# Reshaping a nanobody against an MPN domain-containing protein

The target is an MPN domain-containing protein from a Deltaproteobacteria bacterium.

Target sequence: MVIGIYLSTLELMRDLKISSYVLDMMLRHAEREYPNEACGIVIGPKTKRVALGVFPVKNIQDELHARDPQRYPRQAKTAYQMDPKEVKVVEKEAESKAFEPKLFYHSHPDHAVYFSDEDKAMACPWGEPSYPEVGHVVISVEQGKARAASEFYWNSMTKTFEERKLR

Starting nanobody, numbered sequentially along the chain: EVQLVESGGGLVQAGGSLRLFCAASGFTVSSYDVAWLRQAPGKRREWVALIKKDGSLKYADSVKDRFTISRDNAKNTVSLQMNSLKPEDTAIYFCARQDIGGNLLWGQGTQVTVSS

Predicted complex (target, then binder):
Amino acid sequence: MVIGIYLSTLELMRDLKISSYVLDMMLRHAEREYPNEACGIVIGPKTKRVALGVFPVKNIQDELHARDPQRYPRQAKTAYQMDPKEVKVVEKEAESKAFEPKLFYHSHPDHAVYFSDEDKAMACPWGEPSYPEVGHVVISVEQGKARAASEFYWNSMTKTFEERKLR
Amino acid sequence: EVQLVESGGGLVQAGGSLRLFCAASGFTVSSYDVAWLRQAPGKRREWVALIKKDGSLKYADSVKDRFTISRDNAKNTVSLQMNSLKPEDTAIYFCARQDIGGNLLWGQGTQVTVSS
């Protein structure tokens, strides 16, 4: 007998509830940061499959580029790095509410929605995702307007990211 | 403040063994995936072993069956037992974790030198 809880949980992970309010918060943040990449984290209850709290996080890529351009050759228009101080605040907020990350998001100014090799490398520093149950929302912002968004989520059976359109 | 401190490195002859330790502070090791990385002279840093928060283990092909990662929750440490060491295992070894923003954190590293 297989302990069936795991298989049922896998099927339900694709049904993460993302309200139009939560999606719009991510889209508006992405528009505000144009022409730079926006990034952030969405948290929700450990006990429910719902994304609730949107936390925009400062993209420090330009600061890193200015400090060490050989290590960080790209600027915030084409890359992002979340501010570790703000990430720690989000971690503490989630812990205080018995919440967990549900989504990571970032934007692609003037480019289509896709989960790039750089995005995959950041998500999978040792070959598989550090947070395999957390989806990655990529938002395309063209000329200051959010035009498309998809969630990219890990399939542990195929060891690939799959795409679910959100807009 | 999150810190990772590696120890246990040294000089060993080929075929020998070493055990590395990673002492963590500012976070609970069982709440995160923790990896061992290594960087050989003139090479990029590469991942070698991983212990996931659920306890499952992964290894790079180059070290499989020779290295064993383990976790001691009471001491808040992660260890790497390295057996059948080869000269190509010579590197600085780091333990690392990733935060929920994608940032990697690692310590100062510990040198392992395998003489032929």

Every structure and binding outcome here was predicted from modeled complexes, not measured.

## Mutant 1

Relative to the starting nanobody, changing alanine 96 to tyrosine and isoleucine 100 to asparagine was predicted to bind far worse. In CDR3, Ile100 had rested against a largely hydrophobic target patch: Ile41, Val90, Pro101, Phe104 and Tyr131, alongside Glu91. Asn100 hydrogen-bonded to Glu91 and Tyr131 but let go of the rest, probably a poor trade. Tyr96, like the alanine, only grazed the target's Trp126, and its share of the loss was unclear.

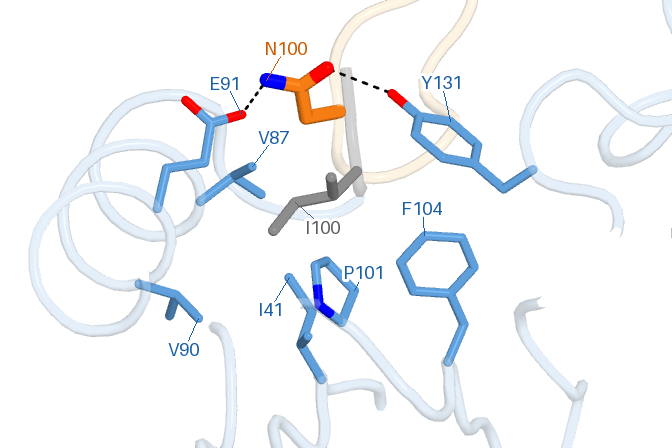
Isoleucine 100 (gray) to asparagine (orange), with target residues including Ile41, Glu91, Phe104 and Tyr131 in blue. Here and below, any dashes link polar atoms that lie close in one sampled model; the text counts only contacts that most of the models share.

## Mutant 2

Changing serine 31 to threonine and isoleucine 100 to tryptophan was favorable for predicted binding. Trp100 kept the isoleucine's contacts, including a backbone hydrogen bond to the target's Glu91, and also reached Ala94. The broad ring plausibly covered the hydrophobic patch more fully. Position 31, in CDR1, made no lasting contact either way, although its effect was not separated out. This mutant became the incumbent, the design to beat.

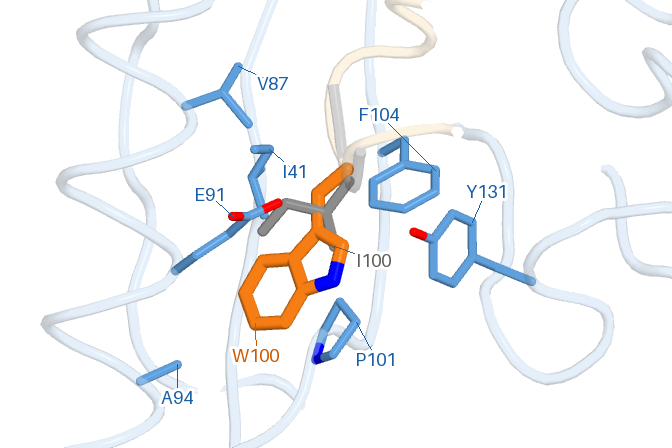
Isoleucine 100 to tryptophan, near the target's Glu91, Ala94, Phe104 and Tyr131.

## Mutant 3

Next came tryptophan 100 to lysine with asparagine 103 to leucine, and the predicted call was reduced binding. Lys100 formed a salt bridge with the target's Glu91 but abandoned most of the hydrophobic patch, while the nanobody's Arg97 lost its own bridge to that glutamate. Leu103 touched the target's Pro84 but gave up the asparagine's hydrogen bond to the Met82 backbone. Either trade could have hurt.

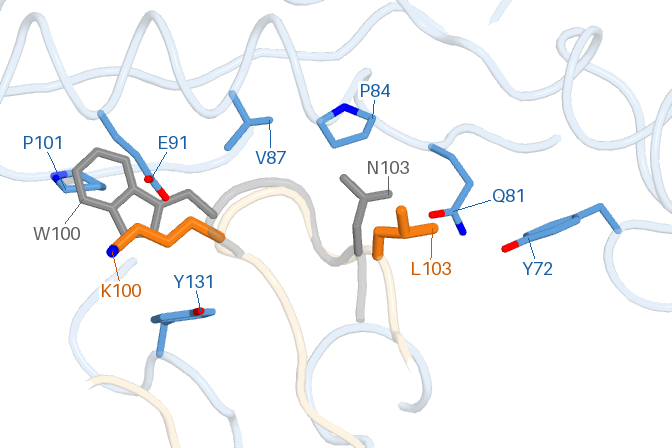
Tryptophan 100 to lysine and asparagine 103 to leucine, with the target's Pro84, Glu91 and Tyr131.

## Mutant 4

Compared with the incumbent, tryptophan 100 to isoleucine plus glycine 101 to tyrosine was expected to bind far worse. Tyr101 took over the target's Ile41, Pro101 and Phe104, leaving Ile100 against Val87, Glu91 and Tyr131. The nanobody's Gln98 also lost its backbone hydrogen bond to Tyr131. Isoleucine had covered the patch in the starting design, so the bulky newcomer may have crowded the loop out of position.

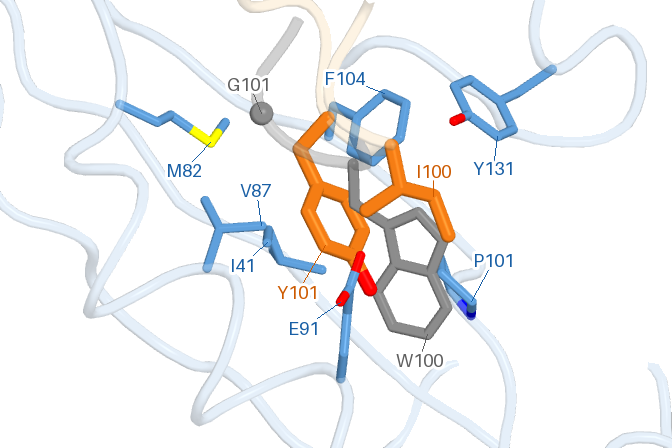
Tryptophan 100 to isoleucine and glycine 101 to tyrosine, with the target's Ile41, Val87, Pro101 and Phe104.

## Mutant 5

Aspartate 33 to alanine was neutral for predicted binding. This CDR1 aspartate had only brushed the target's Pro129 and Ser130, whereas alanine settled against Ser130 and made a backbone hydrogen bond to Tyr131. Elsewhere, the nanobody's Lys53 gained a salt bridge to the target's Glu100, while Arg97 lost its bridge to Glu91. Gains and losses seemed to cancel, and the incumbent stayed.

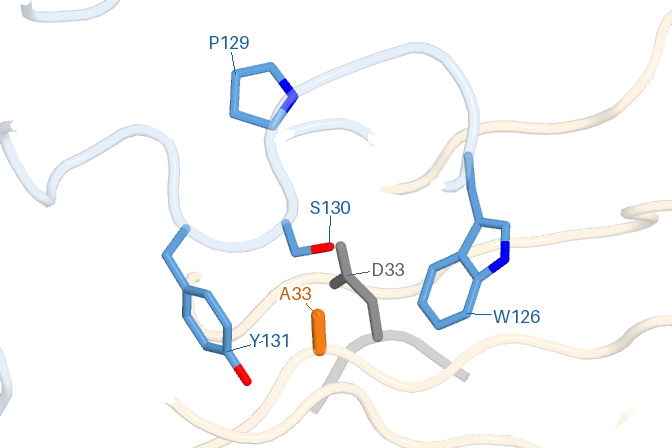
Aspartate 33 to alanine, beside the target's Pro129, Ser130 and Tyr131.

## Mutant 6

For lysine 52 to arginine with aspartate 99 to tyrosine, the prediction was weaker binding. Arg52, in CDR2, preserved the salt bridge to the target's Glu128. Tyr99 kept the aspartate's contact with the target's Val87 and spread along that helix to Pro84 and Lys88. The added contacts did not explain the decline.

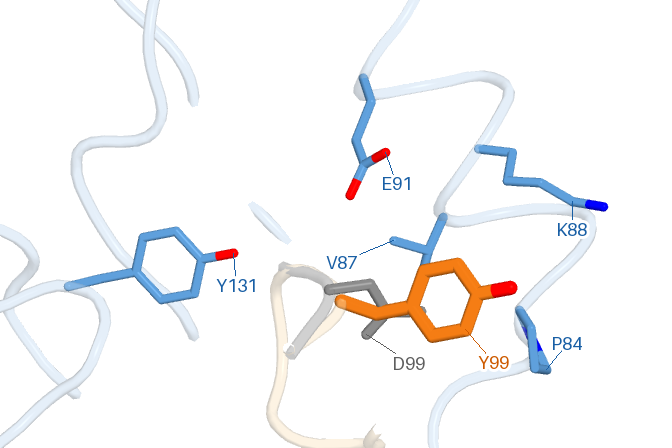
Aspartate 99 to tyrosine, near the target's Pro84, Val87 and Lys88.

## Mutant 7

Against the incumbent, a mutant combining tyrosine 32 to phenylalanine, aspartate 99 to glutamate, glycine 101 to glutamate and leucine 104 to alanine was predicted to bind far worse. The nanobody shifted on the target. Glu99 sat near the target's like-charged Glu91, Glu101 reached Tyr80 and Phe104, and Phe32 had no stable contact. Ala104 lost the leucine's hold on the target's Pro125 and Trp126. Charge repulsion and lost hydrophobic contact were both plausible causes.

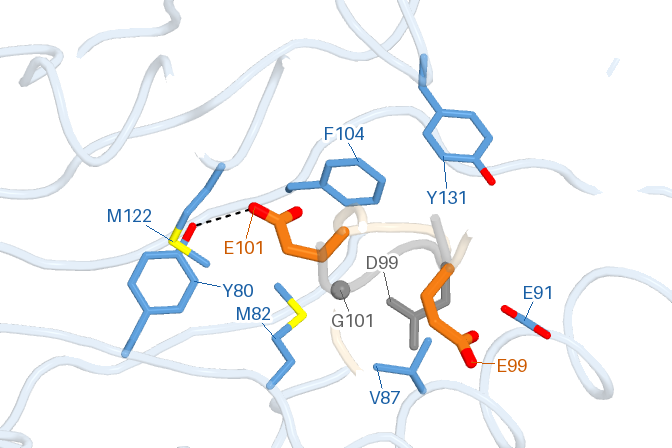
Glycine 101 and aspartate 99 each to glutamate, with the target's Tyr80, Glu91, Phe104 and Tyr131.

## Mutant 8

Lysine 58 to arginine was predicted to favor binding. This CDR2 residue kept its salt bridge to the target's Glu128 and now also lay against that residue, as did the nanobody's Lys52. Arginine's flat, charged tip may have helped the pair enclose the glutamate more snugly. The new incumbent carried Thr31, Arg58 and Trp100.

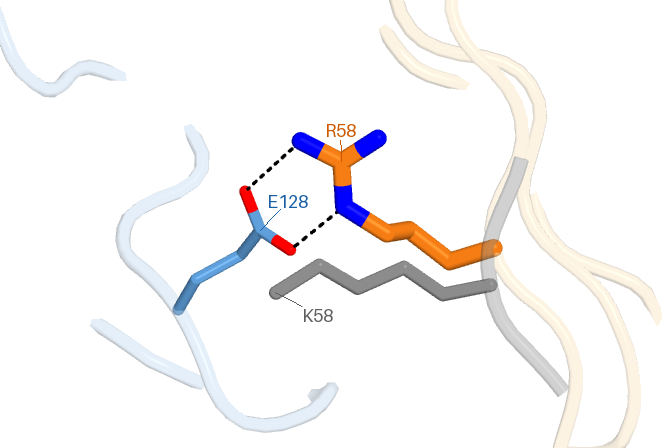
Lysine 58 to arginine, beside the target's Glu128.

## Mutant 9

The same swap nearby, lysine 53 to arginine, drew a prediction of essentially unchanged binding. Arg53 retained the salt bridge to the target's Glu133, leaned against Tyr131 and hydrogen-bonded to the Ser130 backbone. Perhaps the positive charge, which both residues supply, mattered more than these extras. The substitution was not kept.

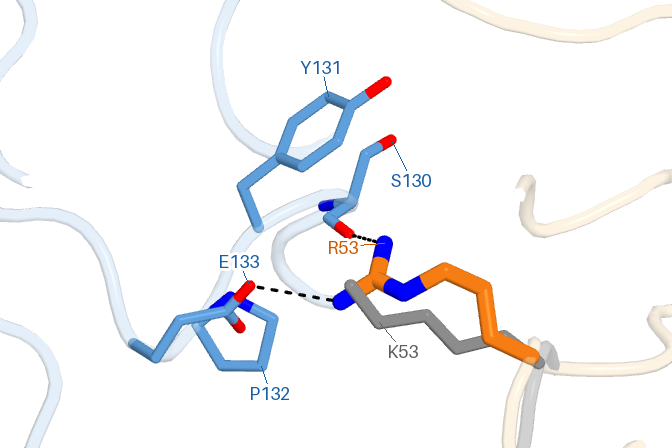
Lysine 53 to arginine, with the target's Ser130, Tyr131 and Glu133.

## Mutant 10

Relative to the incumbent, aspartate 33 to alanine with leucine 104 to arginine was expected to bind worse. Ala33 again nestled against the target's Ser130 and Tyr131. Arg104 still touched the target's Trp126 but lost the leucine's contact with Pro125. Because Ala33 alone had been neutral in an earlier background, suspicion fell on the arginine.

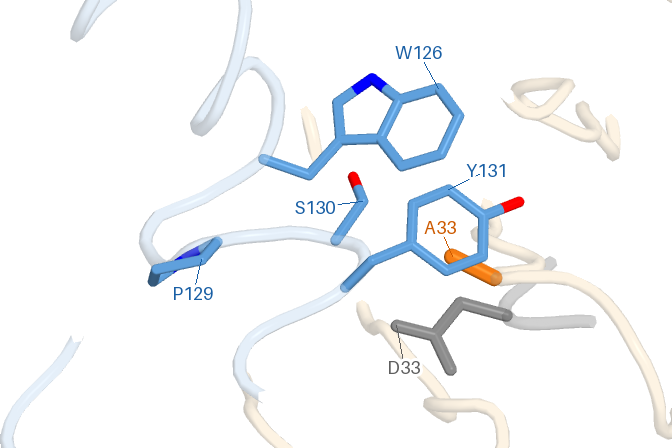
Aspartate 33 to alanine, with the target's Trp126, Ser130 and Tyr131.

## Mutant 11

Leucine 104 to arginine on its own was unfavorable for predicted binding. The contact with the target's Pro125 vanished again, and the framework residue Leu37 lost touch with the target's Trp126. That tryptophan had been cradled by the nanobody's Ala35, Leu37, Trp47, Leu50 and Leu104. A long, charged side chain probably fitted this oily cradle poorly.

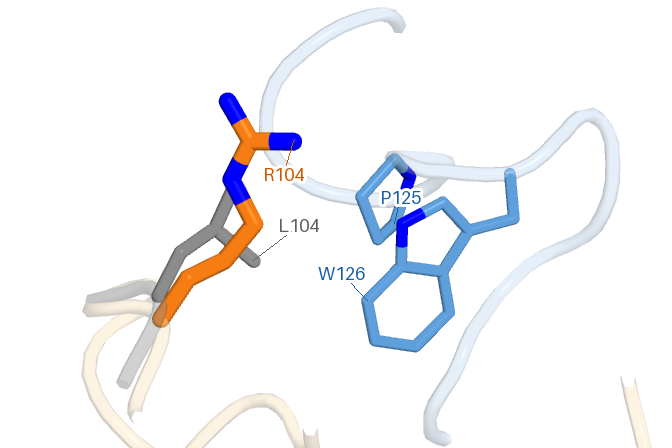
Leucine 104 to arginine, against the target's Pro125 and Trp126.

## Mutant 12

This mutant changed lysine 53 to proline, arginine 58 to lysine, glutamine 98 to glutamate and tryptophan 100 to proline. The predicted call was sharply reduced binding. The nanobody moved, and the salt bridges from positions 52, 53 and 58 to the target's Glu128 and Glu133 disappeared. Pro100 touched only the target's Val87 and Glu91. Glu98 kept a hydrogen bond to the target's Ser130 but lost those to Met122 and Tyr131; unlike glutamine, its charged side chain cannot donate to a backbone carbonyl. No single substitution could be blamed.

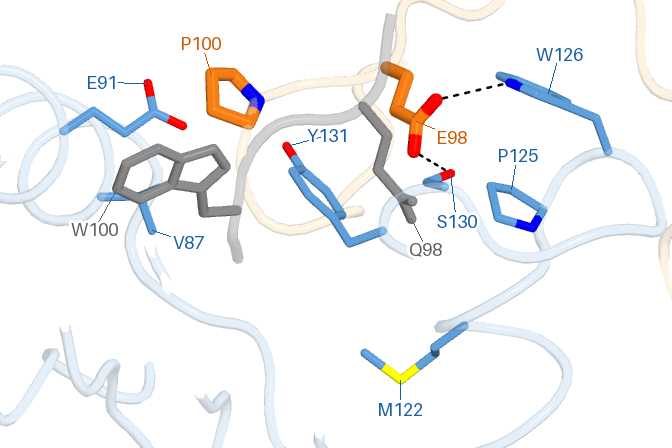
Tryptophan 100 to proline and glutamine 98 to glutamate, with the target's Val87, Glu91, Met122 and Ser130.

## Mutant 13

Compared with the incumbent, glycine 101 to asparagine was predicted to bind far worse. The glycine had hardly met the target, while Asn101 hydrogen-bonded to its Gln81 and the Met82 backbone. However, the nanobody's Lys52 lost its bridge to Glu128, and Asp99 left Val87. Tyrosine and glutamate here had also appeared in much poorer mutants, suggesting that CDR3 needed glycine's small size or backbone freedom.

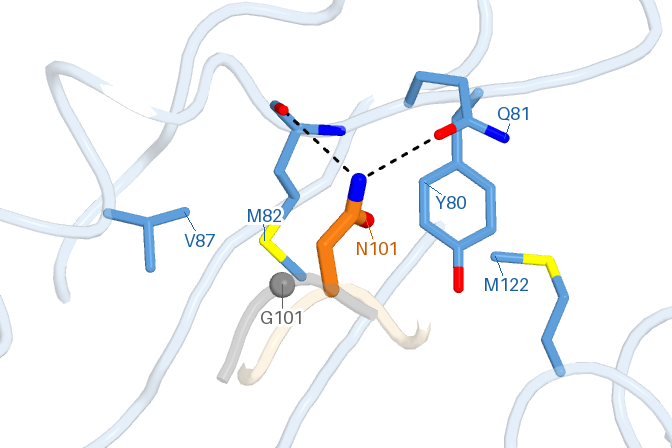
Glycine 101 to asparagine, near the target's Gln81, Met82 and Val87.

## Mutant 14

Aspartate 33 to glutamate was neutral for computed binding. The longer side chain reached the target's Trp126 and hydrogen-bonded to Ser130. Meanwhile, the nanobody's Arg58 exchanged its salt bridge with Glu128 for a hydrogen bond to the Trp126 backbone. With both alanine and glutamate tolerated, position 33 looked permissive, and the incumbent stayed.

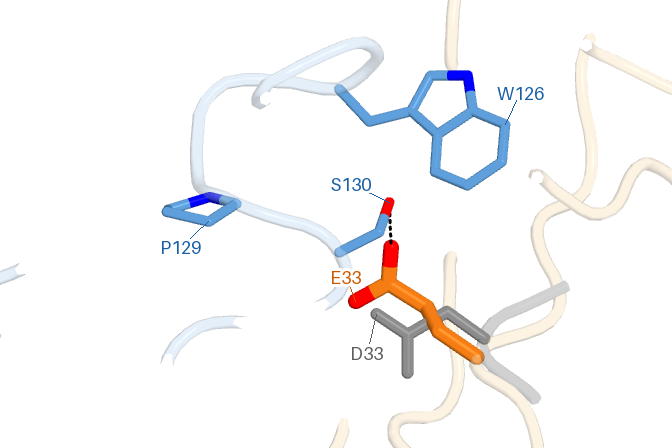
Aspartate 33 to glutamate, with the target's Trp126, Pro129 and Ser130.

## Mutant 15

For tyrosine 32 to phenylalanine, alanine 35 to isoleucine, glutamine 98 to leucine and aspartate 99 to asparagine together, the prediction was much weaker binding. The binding pose changed. Leu98 kept contact with the target's Pro125 but lost the glutamine's hydrogen bonds to Met122, Ser130 and Tyr131. Ile35 added a contact with Pro125, yet the nanobody's Leu37 left Trp126. Phe32 and Asn99 only skimmed the target. Losing Gln98's polar network was a plausible cause, though it was not isolated.

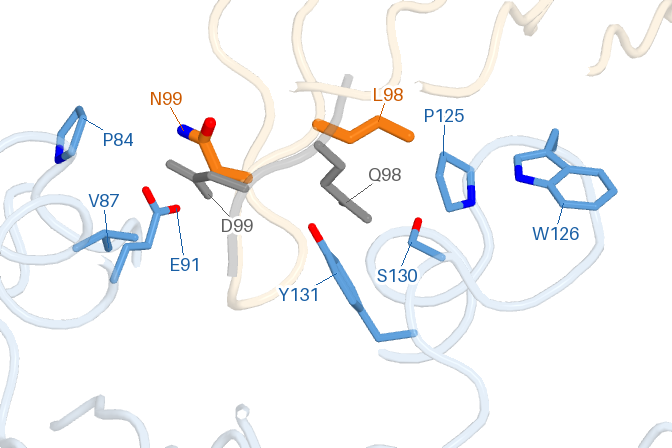
Glutamine 98 to leucine and aspartate 99 to asparagine, with the target's Val87, Pro125, Ser130 and Tyr131.

## Mutant 16

Relative to the incumbent, a mutant combining aspartate 33 to alanine, valine 34 to threonine, lysine 53 to arginine and arginine 58 to lysine was predicted to bind better. Arg53 bridged the target's Glu100 as well as Glu133 and lay against Pro101 and Tyr131. Ala33 made its backbone hydrogen bond to Tyr131, and the nanobody's Tyr32 gained a hydrogen bond to Glu91. Thr34 just grazed the target's Trp126, while Lys58 touched Glu128 without a salt bridge and sat near the like-charged Lys159.

Ala33 and Arg53 had each been neutral alone, and Lys58 undid an earlier gain. The substitutions may have cooperated, or Thr34, never tried alone, may have adjusted CDR1. All four were carried forward.

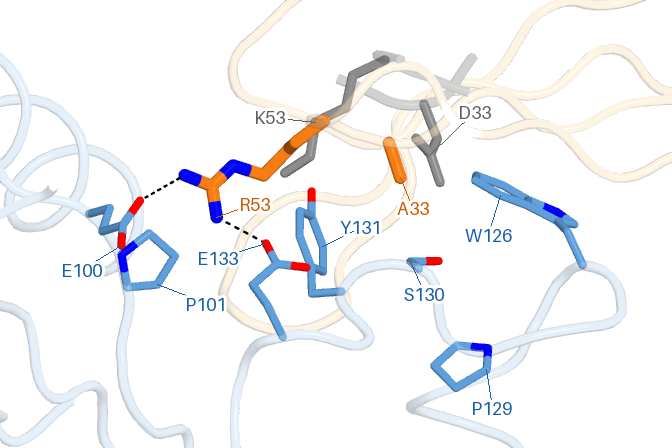
Lysine 53 to arginine and aspartate 33 to alanine, with the target's Glu100, Ser130, Tyr131 and Glu133.

## Mutant 17

Asparagine 103 to isoleucine was strongly unfavorable for predicted binding. Asn103 had hydrogen-bonded to the target's Met82 backbone and rested against Pro84. Ile103 did neither, merely brushing Gln81. Leucine had lost the same bond in Mutant 3, suggesting that this position needed a polar side chain to secure CDR3.

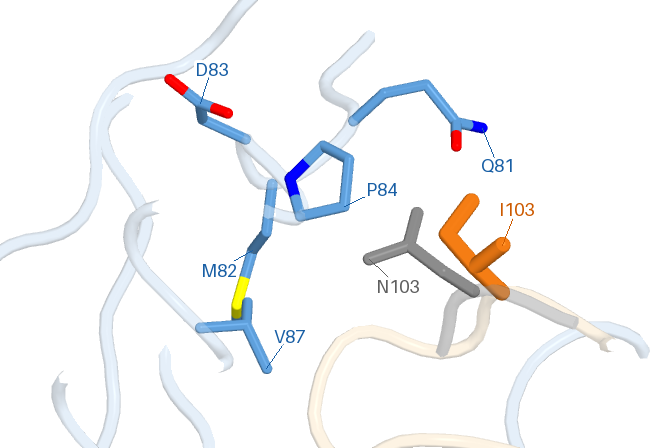
Asparagine 103 to isoleucine, near the target's Gln81, Met82 and Pro84.

## What the predictions favored

The best design was Mutant 16, predicted to bind far better than the start, with a confidently modeled interface. It carried Thr31, Ala33, Thr34, Arg53 and Trp100, with position 58 back to its original lysine.

Final sequence: EVQLVESGGGLVQAGGSLRLFCAASGFTVSTYATAWLRQAPGKRREWVALIKRDGSLKYADSVKDRFTISRDNAKNTVSLQMNSLKPEDTAIYFCARQDWGGNLLWGQGTQVTVSS

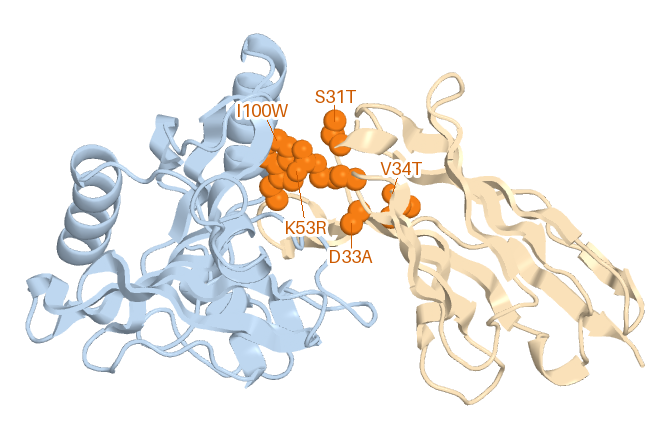
The final complex, with the target in pale blue, the nanobody in pale orange and side chains that differ from the start as orange spheres.

The predictions favored covering two hydrophobic features of the target. The patch around its Pro101, Phe104 and Tyr131 suited a large nonpolar residue at nanobody position 100, with tryptophan in the best designs. Its Trp126 suited a cradle of the nanobody's Ala35, Leu37, Trp47, Leu50 and Leu104.

Around these, the better models placed positive side chains at nanobody positions 52, 53 and 58, facing the target's Glu128, Glu133 and Glu100. They also kept Gln98 bonded to the target's Met122, Ser130 and Tyr131, Asn103 bonded to the Met82 backbone, and glycine at 101.

The clearest things to avoid were a side chain at nanobody position 101, a hydrophobic replacement for Asn103 and arginine at 104. Asparagine, lysine or proline at 100 and replacements for Gln98 also fared poorly, though only in combinations. Extra contacts alone were an unreliable guide: the predictions favored designs that kept both hydrophobic features covered and CDR3's hydrogen bonds intact.